# Tuning a minibinder against a pentatricopeptide repeat protein

The target is a pentatricopeptide repeat-containing protein from Pentapetalae, possibly just one domain of it.

Target sequence: MKHTMAWTSTIIGLAMHGDSEEALQTFKRMQEDASVSPDQITYMGVLCACSHVGLVEEGQRHFTEMRNVYGIEPTIEHCGCMVDLLSMLSWPLRRSREIGRENANPAQCCCLGSSSKWL

Starting binder: LMRLFRRVRRAARRGDPRRAIRAARRLRRAVRREKRRVRSELLKKMADDMIEFIDSLIEDAEEAMENGGPGISEEDLEDLRNYLRGFLPIKNHN

All structures and outcomes here are computed predictions, not laboratory measurements.

1. D49W changes an aspartate in the binder's third helix that sits near the target's D39, a like charge. This variant is predicted to bind far more weakly than the parent sequence. The model cannot place it reliably on the target. Removing a repulsive charge could help in principle, but tryptophan is probably too bulky for this spot.

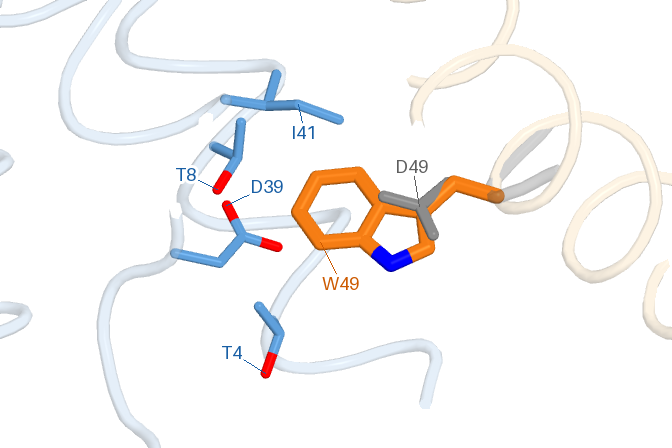
D49W overlaid on the parent's pose near target T4, T8, D39 and I41, with the old side chain gray, the new one orange and target residues blue. Here and below, any dashes link polar atoms that lie close in one sampled model; the text goes by what most predictions agree on, which may be fewer bonds.

2. R39Y replaces a binder loop arginine that only grazes the target's L119. Our model suggests that the mutation leaves recognition essentially unchanged. Tyrosine makes no lasting contact, so the arginine's touch probably counts for little. The parent sequence stays.

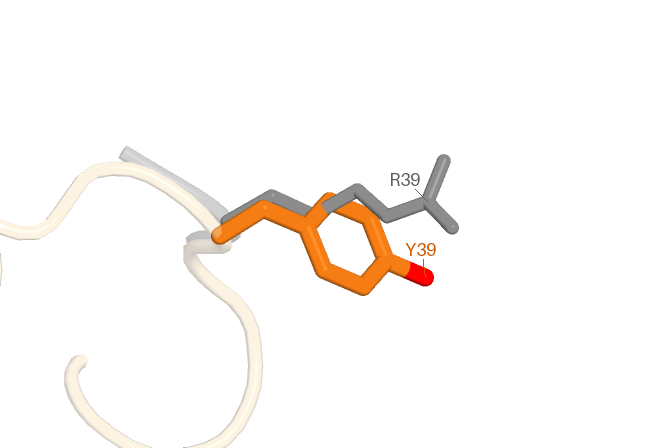
R39Y, with no target residue close enough to draw.

3. E52K reverses a charge in the binder's third helix, at a position with no persistent target contact. The variant should bind about as avidly as the parent sequence. The pose shifts, but lysine finds no partner either, which may be why the charge matters so little.

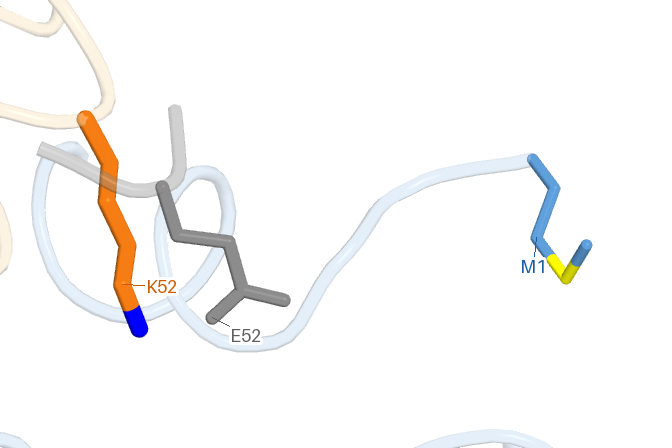
E52K beside the target's M1.

4. K45Y swaps out a third-helix lysine that lies against the target's D39 and I41 and forms a salt bridge with D39. The predicted effect on binding is negative. No dependable pose emerges to explain why, though a broad, rigid ring may fit poorly where a flexible chain lay.

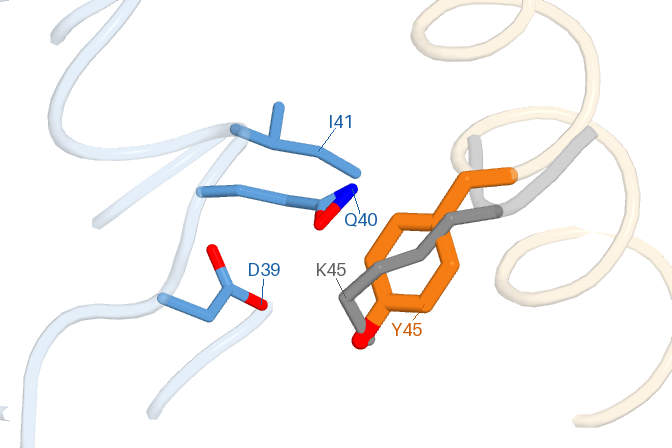
K45Y with target D39, Q40 and I41.

5. M50Q puts a polar amide in place of a third-helix methionine that brushes the target's M5. The predicted affinity declines, and the binding arrangement becomes uncertain. So light a contact hardly accounts for that. The methionine may also support the binder's own hydrophobic packing.

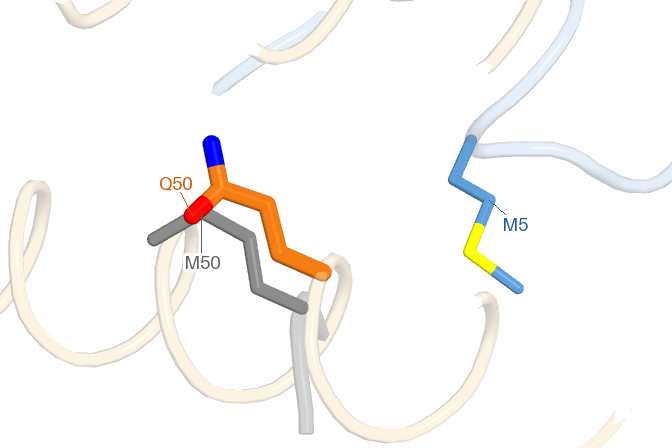
M50Q near the target's M5.

6. D60E lengthens an acidic side chain in the third helix that has no regular partner on the target. This binder is predicted to bind about as strongly as the parent sequence. Glutamate also stays unengaged. Elsewhere, binder K45 loses its contact and salt bridge with target D39, a hint that this pairing is dispensable.

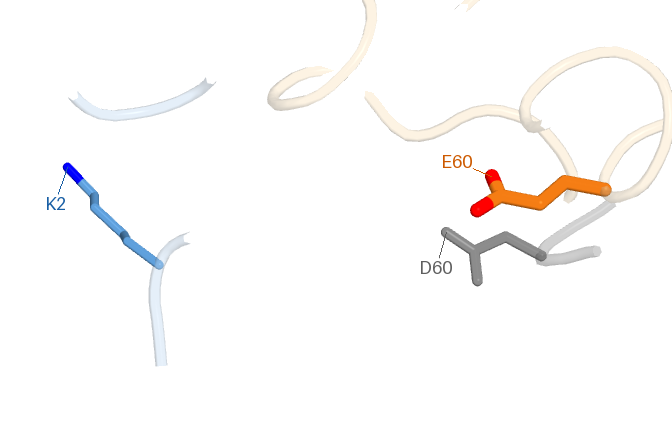
D60E near the target's K2.

7. L80E introduces a charge into the binder's fourth helix, replacing a leucine that makes no sustained target contact. Our model suggests that this severely hinders recognition, and it finds no convincing pose. Lost contacts cannot explain the result. Leucine may help hold the helices together, in surroundings where a carboxylate would be costly to bury.

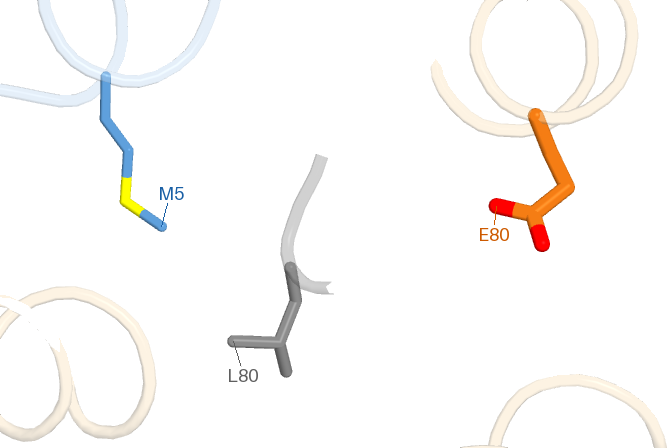
L80E overlaid on the parent's pose near the target's M5.

8. M46Y changes a third-helix methionine that rests on the target's I41. The variant should bind less avidly than the parent sequence. Tyrosine keeps I41 and reaches target I12, but the pose moves. Binder L42 and L43 pick up target H78 and W118, respectively, while binder K45 lets go of target D39 and binder D79 no longer nestles against target S9. The ring seems to gain its extra reach by unsettling the overall fit.

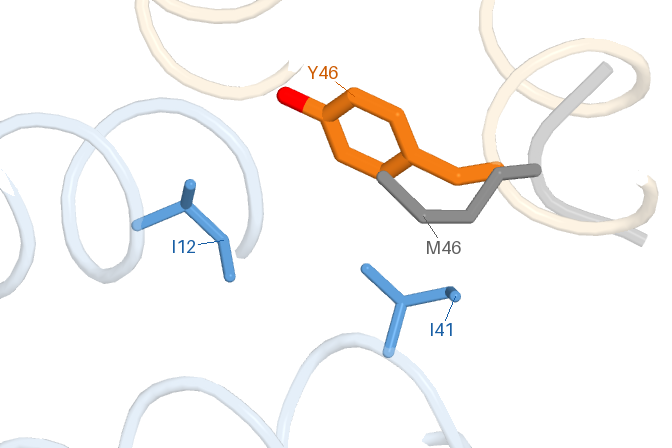
M46Y with target I12 and I41.

9. H93S shrinks a histidine at the end of the fourth helix that has no consistent contact with the target. The predicted effect is neutral. Serine makes none either, suggesting that little depends on this side chain. The starting binder is still the parent sequence.

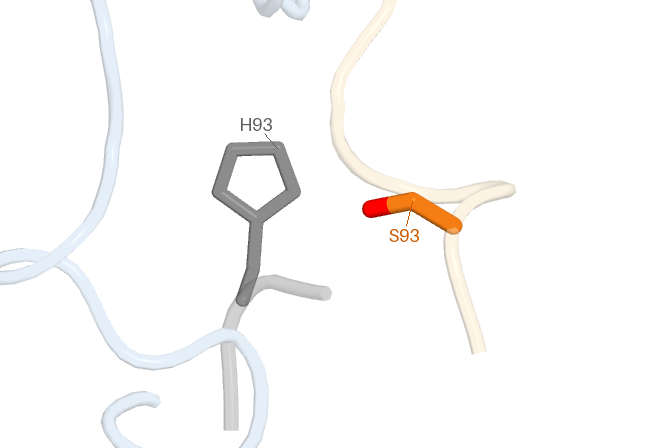
H93S, with the old binder overlaid on the new pose and no target residue close enough to draw.

10. R85E reverses the charge of a fourth-helix arginine that leans on the target's H17 and hydrogen-bonds to it. The predicted affinity improves, and this variant becomes the parent sequence. Glutamate only skims target M16 and H17, and binder D79 loses touch with target A6, so the contacts do not explain the gain. A shorter, acidic side chain may simply sit more comfortably here.

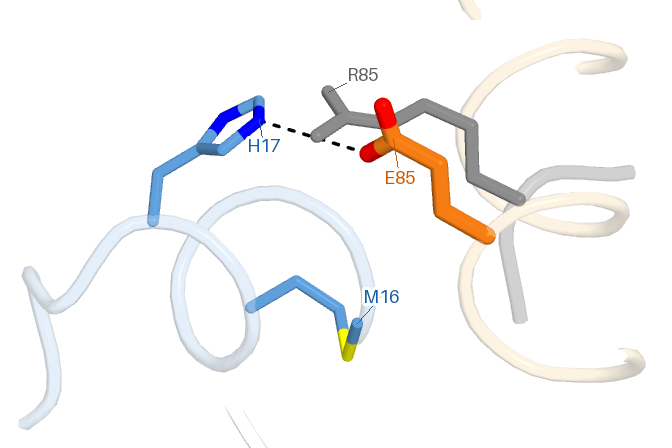
R85E with target M16 and H17.

11. D79H replaces a fourth-helix aspartate that touches and hydrogen-bonds to the target's S9. This binder is predicted to bind more strongly than the parent sequence, and the mutation is carried forward with R85E. Histidine keeps both interactions with S9 and also covers target A6. The pose shifts, and binder D60 forms a salt bridge with target K2. The ring plausibly suits these small target residues because it offers more surface while still hydrogen bonding, though the new pose may contribute too.

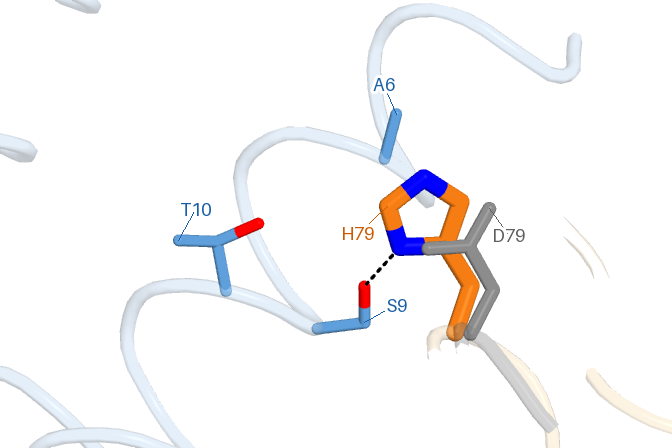
D79H with target A6, S9 and T10.

12. Y83H puts a smaller, more polar ring in place of a fourth-helix tyrosine that contacts the target's M5, T8, S9 and I41. Our model suggests that this greatly hinders recognition. Histidine holds on to M5, T8 and S9 but no longer reaches I41. Tyrosine's length and hydrophobic surface appear necessary to span this patch.

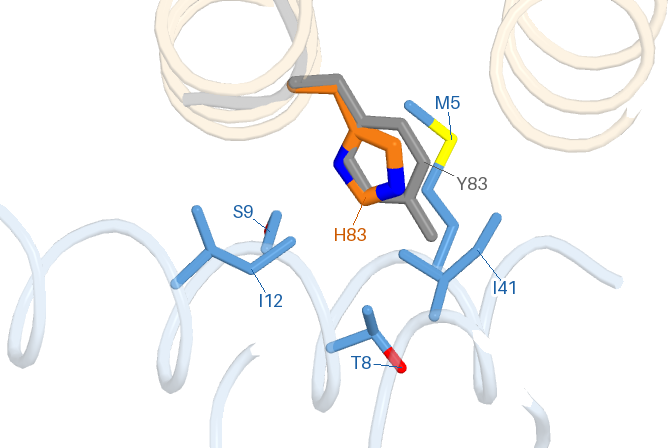
Y83H among target M5, T8, S9, I12 and I41.

13. K45L returns to the binder lysine that touches the target's I41 and pairs with its D39. The variant should bind about as avidly as the parent sequence, which keeps its lysine. Leucine gives up the salt bridge and lies against target Q40 and I41. Taken with K45Y, this suggests that shape matters more than charge here: an aliphatic chain fits, while tyrosine's ring apparently does not.

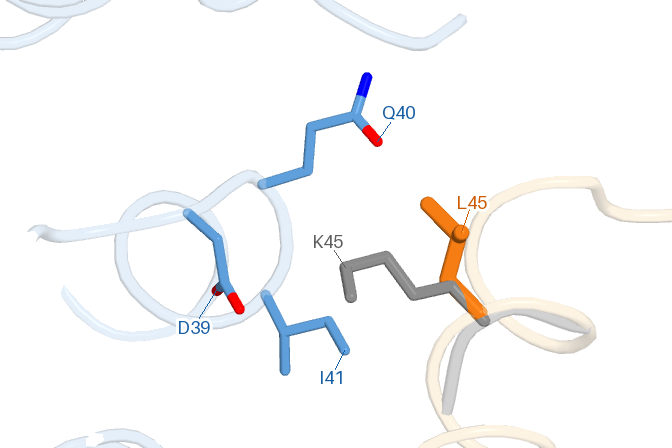
K45L with target D39, Q40 and I41.

14. H93N revisits binder H93, which in the current parent hydrogen-bonds to the backbone of the target's N103. The predicted effect is neutral, and the mutation is not kept. Asparagine loses that bond and forms no stable replacement. As with serine, the outcome points to a tolerant position.

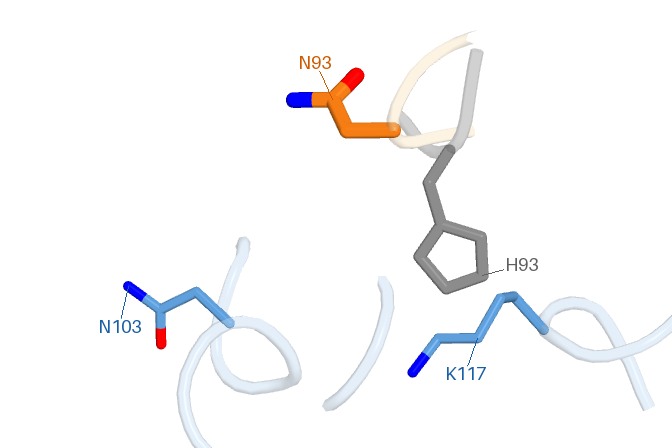
H93N near target N103 and K117.

15. P89T replaces a fourth-helix proline that sits against the target's S114. The predicted affinity improves, and the mutation joins D79H and R85E in the parent sequence. Threonine contacts target L112 instead, the pose shifts, and the binder's terminal N94 gains a hydrogen bond to target E77. Proline lacks the backbone NH used in helical hydrogen bonds, so replacing it may let this end of the binder settle more favorably.

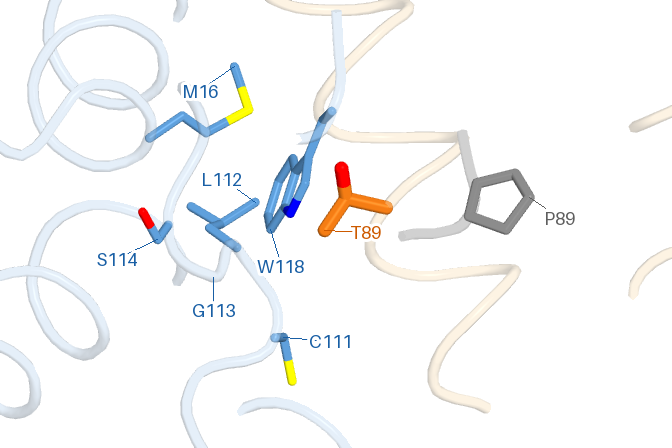
P89T with target M16, L112, G113 and S114 among its neighbors.

16. I51M exchanges one hydrophobic residue for another at a third-helix position that does not reliably touch the target. This binder is predicted to bind about as strongly as the parent sequence. Methionine stays out of the interface too, and probably fills much the same role within the binder. The parent is unchanged.

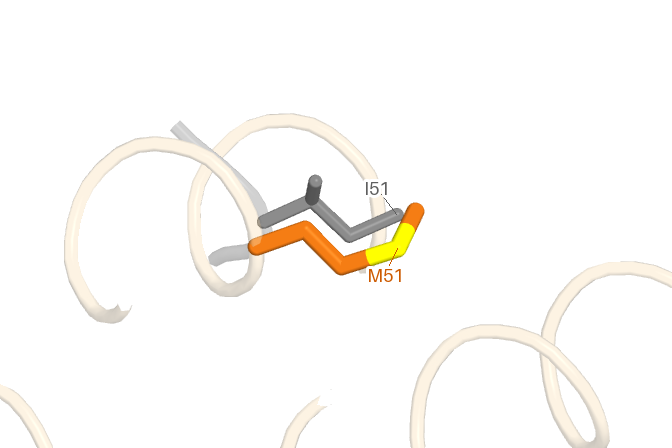
I51M, with no target residue close enough to draw.

17. S40D alters a binder loop serine that hydrogen-bonds to the target's E77. Our model suggests that the mutation hinders recognition. The hydrogen bond gives way to two negative charges in close quarters, and their repulsion is the likely cause. A new contact between binder H93 and target C111 does not make up for it.

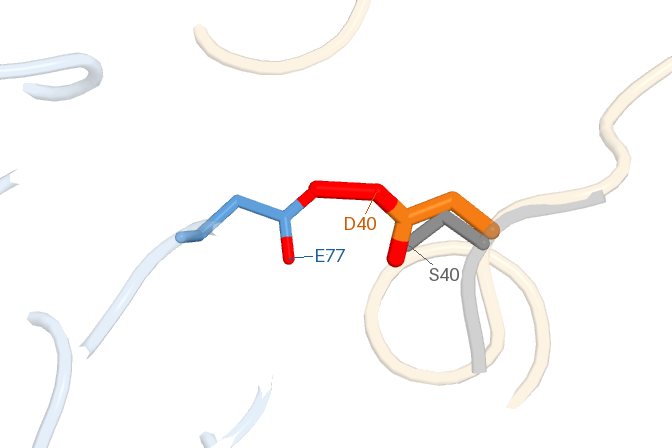
S40D beside the target's E77.

18. L42P changes a third-helix leucine that fits against the target's Q40, I41, M44 and E77. The variant should bind less avidly than the parent sequence. Proline touches only target T75 and E77. Binder I90 picks up target M44, while binder H79 eases away from target S9. Proline is probably too short to cover leucine's patch, and it may also disturb the helix.

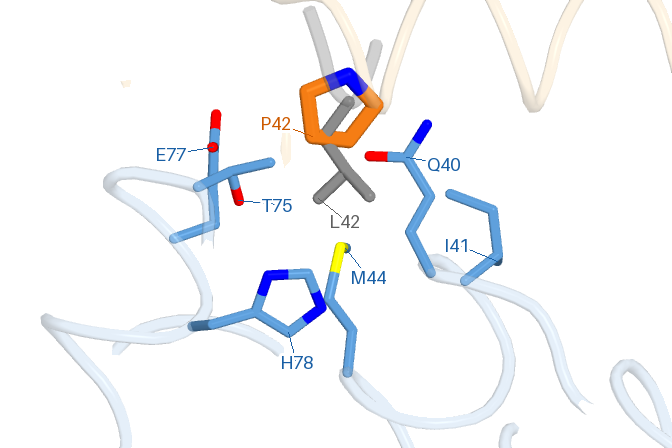
L42P among target Q40, I41, M44, T75, E77 and H78.

19. I90V trims a fourth-helix isoleucine that lies against the target's E77 and L112. The predicted effect is neutral, so isoleucine stays. Valine keeps E77 and trades L112 for target M44. Binder M46 also gains M44, while binder L42 loses target Q40 and I41. These gains and losses may roughly cancel.

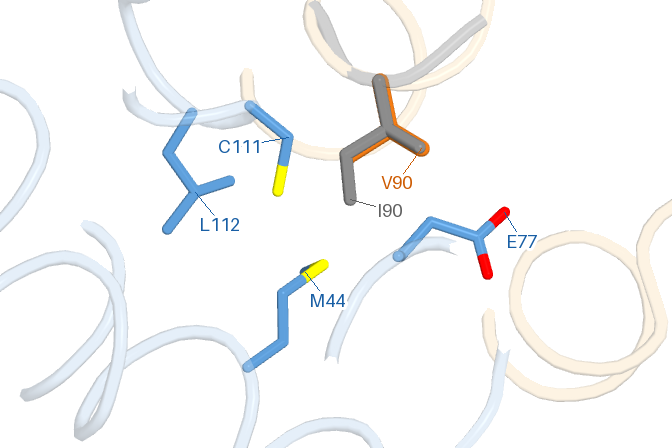
I90V with target M44, E77, C111 and L112.

The best design is D79H/R85E/P89T. It is predicted to bind far more strongly than the starting binder, and the model is confident in its interface.

Final binder: LMRLFRRVRRAARRGDPRRAIRAARRLRRAVRREKRRVRSELLKKMADDMIEFIDSLIEDAEEAMENGGPGISEEDLEHLRNYLEGFLTIKNHN

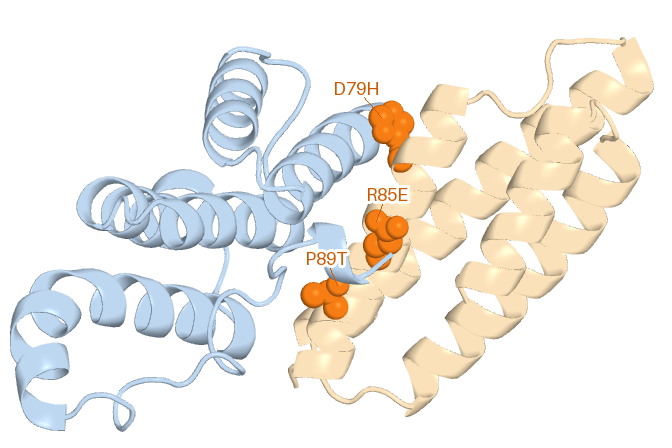
The whole final complex, with the target pale blue, the binder pale orange and the side chains that differ from the start as orange spheres.

The predictions favor a binder that fits closely around the target's I41 and the helix carrying its M5 and S9. On the binder, that means a large aromatic at 83, where tyrosine spans both, leucine at 42 to cover target Q40, I41, M44 and E77, and a flexible methionine at 46. Binder position 45 accepts lysine or leucine. Binder F53 and N82 also contact target M5 and S9, respectively, but were never varied.

Around that center, the model prefers histidine at binder position 79 against target A6 and S9, glutamate at 85 beside target M16, and threonine at 89 against target L112. Near the target's E77 it favors a neutral hydrogen-bond donor such as binder S40, with isoleucine or valine at 90. Binder positions 39, 51, 52, 60 and 93 tolerate the changes tried.

The changes to avoid in the binder, by these predictions, are bulky rings at 45, 46 and 49, a smaller polar ring at 83, proline at 42 and a negative charge at 40. Binder M50 and L80 are best left hydrophobic, even though they have little or no contact with the target.